The target is a cyclic nucleotide-binding domain-containing protein from candidate-phyla bacteria.

Target sequence: MLRRRINNKNKMIQILKNIPFFSTLSDQDLQVIAEKVTMEYYPASYTLFNEGDPGDIMYIIKTGSAEVVRNNAIVATLGAGDFFGEMALVSDEPRNATLKITAEMEVLTLKKEDFRHLLETNANIASMVSYEVVKRVNEND

Starting minibinder sequence: SAEREEQLELQRQHLDFLQRFQRITPEQRAEIKAIGQAVVAEYPGLSEREQLEIMFRRAYAFLKQ

Every structure and binding outcome described here is a computational prediction, not a measurement.

The first mutant carries H14N. Binder His14, in helix 1, touches target Ala126, Ser127, Ser130 and Tyr131 and hydrogen-bonds to Ser130. Predicted affinity is about level with the starting design, which stays the current lead. Asn14 loses Tyr131 but keeps the bonding to Ser130 and adds a hydrogen bond to Ser127, apparently an even trade.

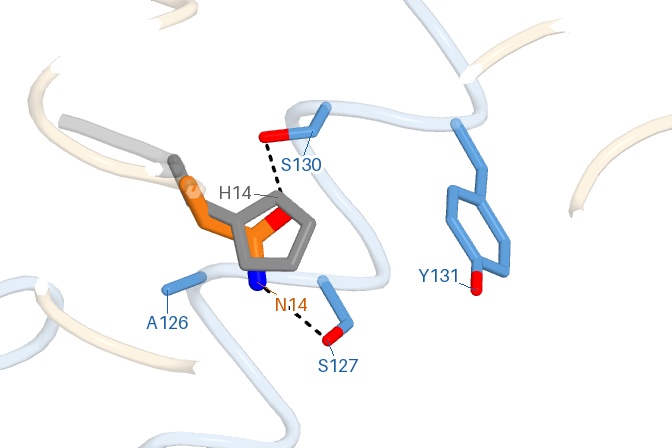
H14N beside target Ala126, Ser127, Ser130 and Tyr131, with the old side chain gray, the new one orange and target residues blue. Only one of the repeated predictions is pictured each time, with dashes for its possible hydrogen bonds; the text goes by what most predictions agree on, which may be fewer bonds.

M55Q replaces a helix 3 methionine that rests on target Val134. This mutant's engagement with the target is predicted to intensify, and it becomes the current lead. Gln55 still covers Val134 and also hydrogen-bonds to target Asn138. Glutamine probably suits this spot because its stem can meet the valine while its amide reaches a polar partner.

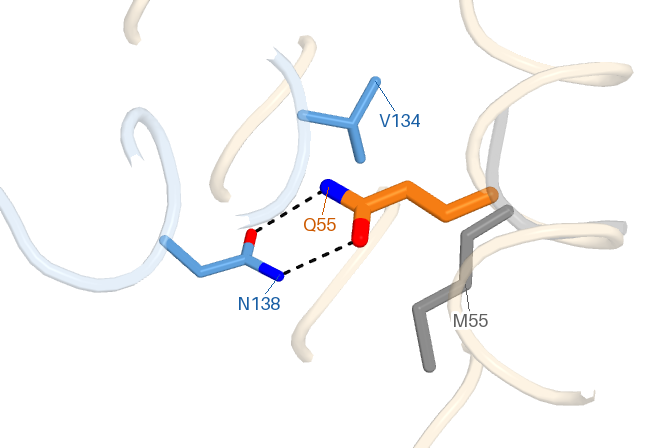
M55Q with target Val134 and Asn138.

L52I, Q55N and F56Y come together in helix 3. Binder Leu52 touches target Val134 and Lys135, Gln55 meets target Val134 and Asn138, and Phe56 lies against target Ser130 and Tyr131. Should the binder carry all three, its affinity is expected to fall, so they are dropped. Ile52 trades Val134 for Tyr131, Tyr56 adds Val134, and the shorter Asn55 loses the Asn138 bond. That loss may contribute, but this mutant cannot separate the substitutions.

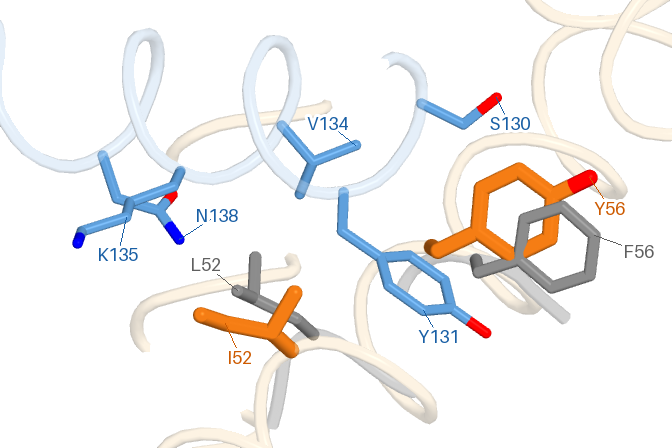
F56Y and L52I with target Ser130, Tyr131, Val134, Lys135 and Asn138.

L52K changes only the leucine that touches target Val134 and Lys135. When it is introduced into the current lead, modelled binding declines, and Leu52 stays. Lys52 forms a salt bridge with target Glu132 but sits near the like charge of Lys135, and binder Gln55 loses its hydrogen bond. These costs seem to outweigh the new ion pair.

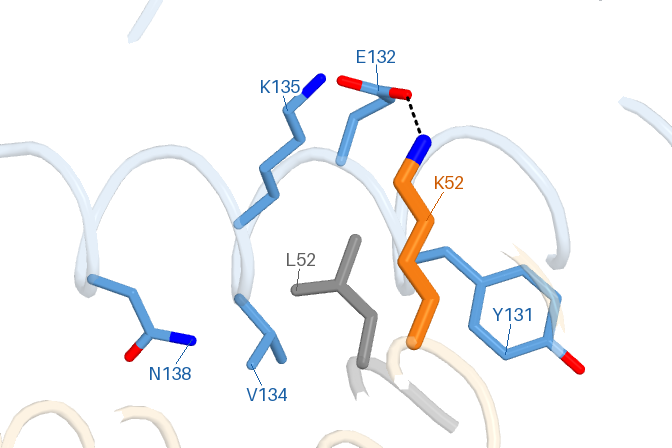
L52K with target Tyr131, Glu132, Val134 and Lys135.

E48D shortens a helix 3 glutamate that forms a salt bridge with target Lys135. The prediction is near parity in affinity, and the current lead is unchanged. Asp48 makes no consistent contact with the target, suggesting that the bridge is worth little, as is common for ion pairs exposed to water.

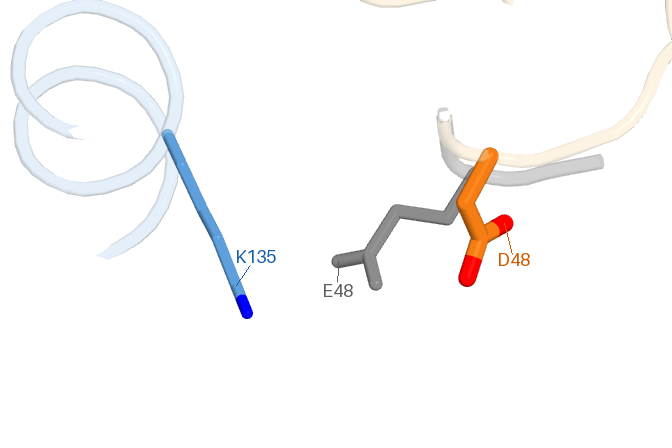
E48D with target Lys135.

The next mutant combines F17I, Q22L and E53F. In helix 1, binder Phe17 touches target Ser130 and Val134, while Gln22 hydrogen-bonds to target Asp92 and Arg116 and pairs backbone to backbone with target Val90 and Asp92. Binder Glu53, in helix 3, touches target Tyr131. Predicted affinity is greatly diminished versus the current lead, and the set is discarded. The mutant cannot be placed reliably on the target, so there are no contacts to explain the result.

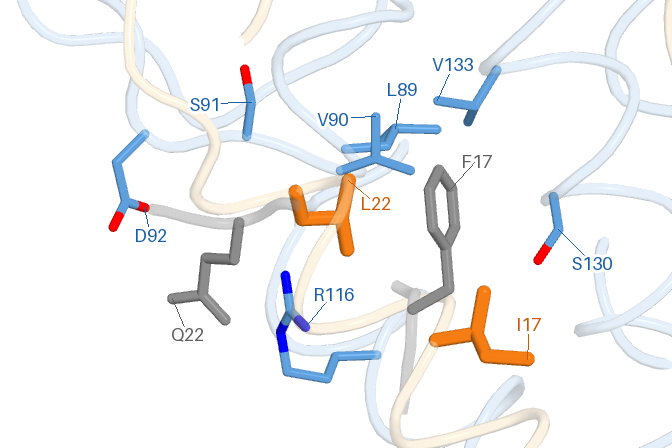
Q22L and F17I, superimposed on the earlier design's pose, near target Val90, Asp92, Arg116 and Ser130.

L18M alters a helix 1 leucine lying among target Leu119, Ala126 and Val129. Engagement with the target is predicted to fade, so Leu18 is kept. Met18 retains Val129 and reaches target Val90 but leaves the other two, and binder Phe17 and Phe21 also lose contacts. A flexible, unbranched chain probably fits this hydrophobic patch less well than leucine.

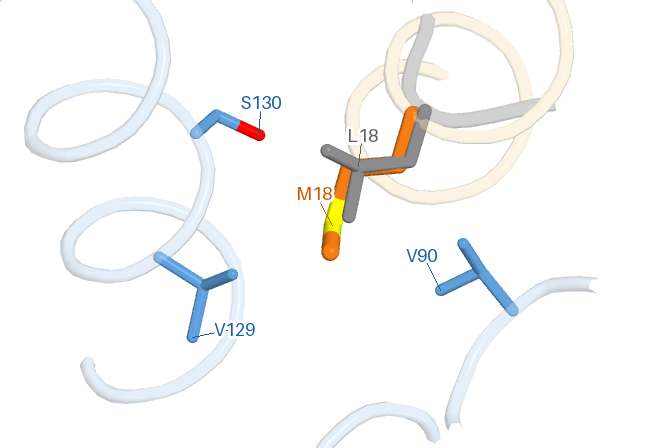
L18M, with the old binder superimposed on the new pose, near target Val90, Val129 and Ser130.

F56Y now comes alone, adding a hydroxyl to the ring that meets target Ser130 and Tyr131. Should the binder carry it, affinity is expected to fall, so Phe56 stays. Tyr56 has the same partners, but binder His14, Leu18 and Phe21 each lose an interaction as others appear elsewhere. The hydroxyl may shift how the binder sits, and it could account for part of the decline in the helix 3 triple mutant.

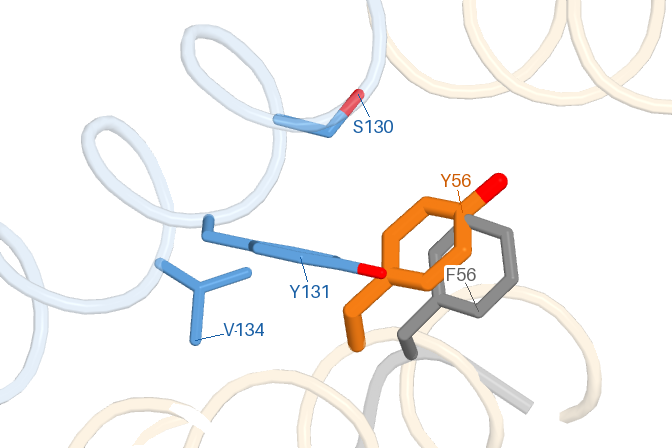
F56Y with target Ser130, Tyr131 and Val134.

L18T, R29F and I32L span two helices. Binder Leu18 touches target Leu119, Ala126 and Val129. In helix 2, Arg29 and Ile32 both touch target Val137, and Arg29 forms a salt bridge with target Glu93. When these substitutions enter the current lead, modelled binding declines sharply, and none is kept. Thr18 meets only target Val129 and Ser130, Phe29 keeps Val137 without the bridge, and Leu32 just grazes target Val137 and Asn138. Any of these changes could contribute.

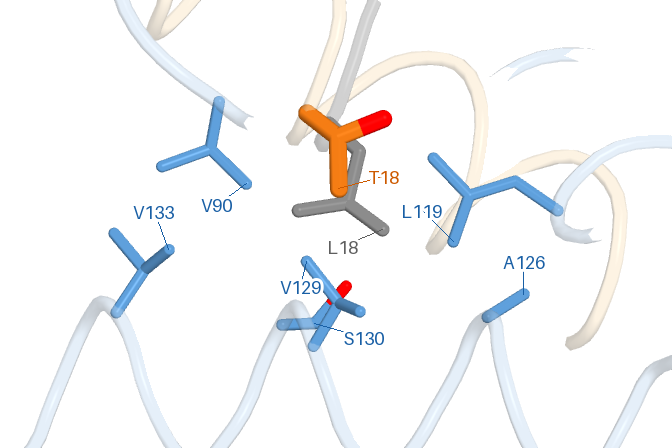
L18T with target Val90, Leu119, Ala126, Val129 and Ser130.

L18A trims the same leucine, set against target Leu119, Ala126 and Val129, to a methyl group. The prediction is a large affinity loss, and the current lead stands. Ala18 hardly reaches Leu119 and Val129. Together with the methionine and threonine mutants, this suggests that the patch needs both the nonpolar bulk and the shape of leucine.

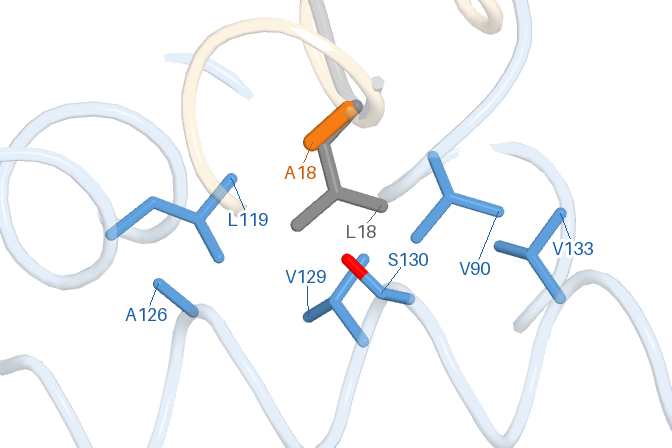
L18A with target Val90, Leu119, Ala126, Val129 and Val133.

Another mutant joins Q22A, R49N and F62L. Binder Gln22 makes hydrogen bonds with target Val90, Asp92 and Arg116. In helix 3, Arg49 touches target Tyr131, and Phe62 has no lasting contact with the target. Predicted affinity is improved, and all three substitutions pass into the current lead. Ala22 only brushes target Met87 and Ser91, Asn49 keeps Tyr131, and Leu62 stays off the interface. Binder Leu18 gains target Val90, while binder Arg23 bonds to the backbone of target Ser91 and pairs with target Glu93. Helix 1 may sit better against this target loop, though no single substitution can be credited.

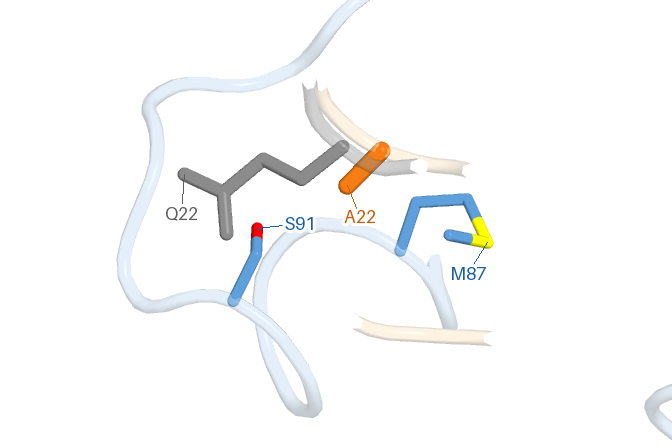
Q22A, with the old binder superimposed on the new pose, near target Met87 and Ser91.

I32M, E48Q and E53V replace an isoleucine on target Val137, a glutamate paired with target Lys135 and a glutamate on target Tyr131. This mutant's engagement is predicted to fade, and it is set aside. Met32 and Val53 keep their partners, but Gln48 loses the salt bridge, binder Arg23 loses its links to the loop, and binder Arg29 leaves Val137. Since E48D gives up the same bridge at little cost, the other changes may matter more.

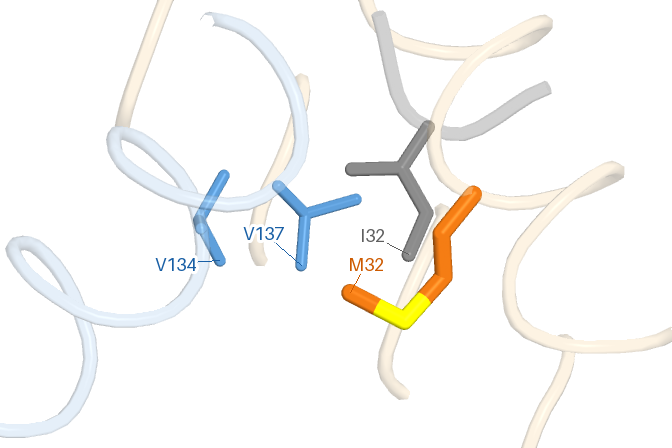
I32M with target Val134 and Val137.

F21I, R23L and I32W follow. In helix 1, binder Phe21 lies against target Met87, Val133 and Val137, and Arg23 holds target Ser91 and Glu93. Binder Ile32 also touches Val137. Should the binder carry this set, its affinity is expected to fall steeply, so the current lead remains. Ile21 reaches only Val133, Leu23 has no stable partner, and Trp32 spans target Val134 and Val137. The lost ring, the lost charge and the added bulk are all plausible causes.

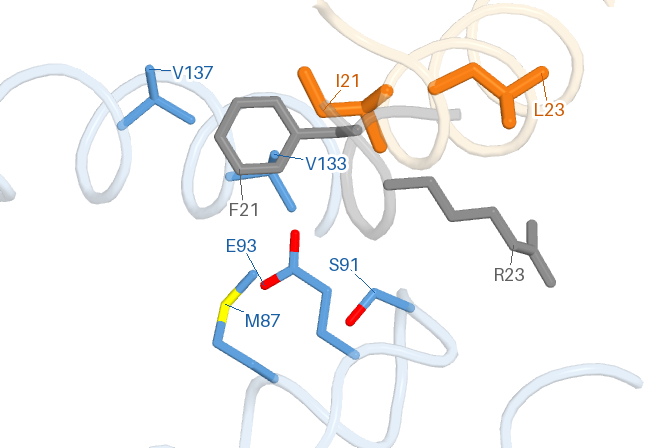
F21I and R23L with target Met87, Ser91, Glu93, Val133 and Val137.

Q55L replaces the glutamine that covers target Val134 and bonds to target Asn138. When it is introduced, modelled binding declines, and Gln55 is retained. Leu55 touches Val134 but cannot make the hydrogen bond, and binder Arg23 again loses its loop contacts. Methionine, asparagine and leucine all lack the Asn138 bond here, which supports it as the source of glutamine's advantage.

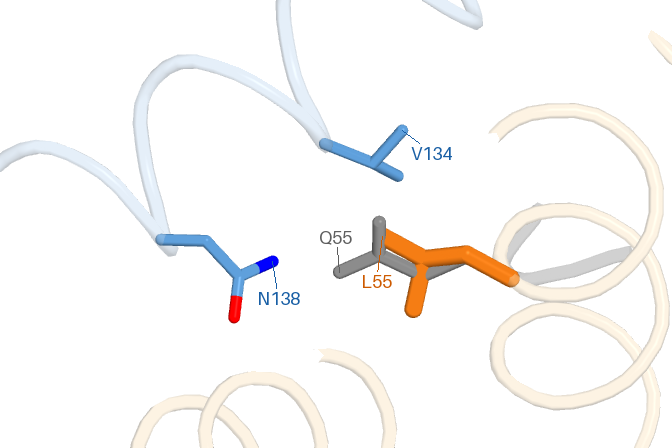
Q55L with target Val134 and Asn138.

F17Q puts an amide in place of the helix 1 ring that covers target Ser130, Val133 and Val134. The prediction is a large affinity loss, so Phe17 stays. Gln17 finds no consistent contact, and binder His14 and Phe21 lose some of theirs. New hydrogen bonds from binder Arg29 to the target backbone do not appear to compensate. The ring likely anchors helix 1 on the two valines.

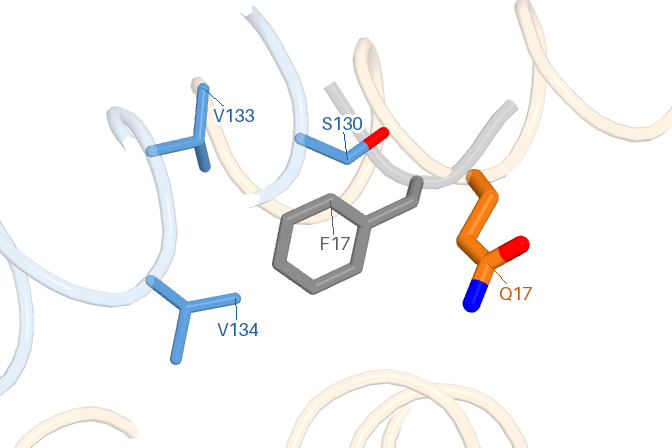
F17Q with target Ser130, Val133 and Val134.

Q11A shortens a helix 1 glutamine that touches target Thr121, Asn122 and Ala123. Engagement with the target is predicted to intensify, and this mutant becomes the current lead. Ala11 rests against target Glu120 and binder Leu15 gains target Val90, while binder Asn49 leaves target Tyr131. A small, helix-favoring residue may let helix 1 settle more snugly.

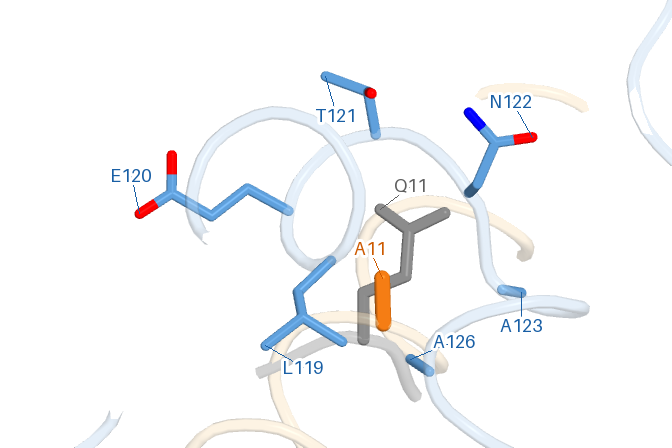
Q11A with target Glu120, Thr121, Asn122 and Ala123.

The best design overall carries Q11A, Q22A, R49N, M55Q and F62L. It is predicted to bind far better than the starting design, and its interface is modelled with confidence.

Final sequence: SAEREEQLELARQHLDFLQRFARITPEQRAEIKAIGQAVVAEYPGLSENEQLEIQFRRAYALLKQ

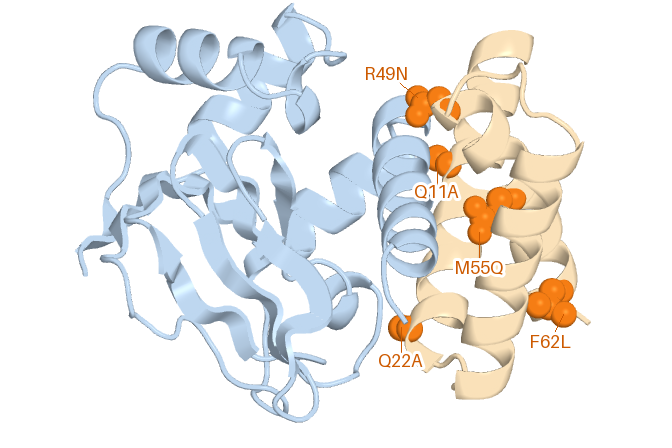
The final complex, with the target pale blue, the binder pale orange and side chains that differ from the start as orange spheres.

Against this target, the predictions favor a hydrophobic face on binder helix 1. It needs Phe17 over target Ser130 and Val134, and Leu18 among target Val90, Leu119, Val129 and Val133. Binder Phe21 and Ile32 extend that surface to target Val137, and binder Arg23 pairs with target Glu93, although these three are changed only in combinations. In helix 3, the predictions favor Gln55 for its reach to target Asn138, with Leu52 and Phe56 against target Tyr131. Alanine suits binder position 11 and, alongside R49N and F62L, position 22. Positions 14 and 48 tolerate asparagine and aspartate, respectively.

The predictions argue against a polar replacement for binder Phe17, a smaller or unbranched residue at position 18, a positive charge at position 52 beside target Lys135, a purely nonpolar side chain at position 55, and a ring hydroxyl at position 56.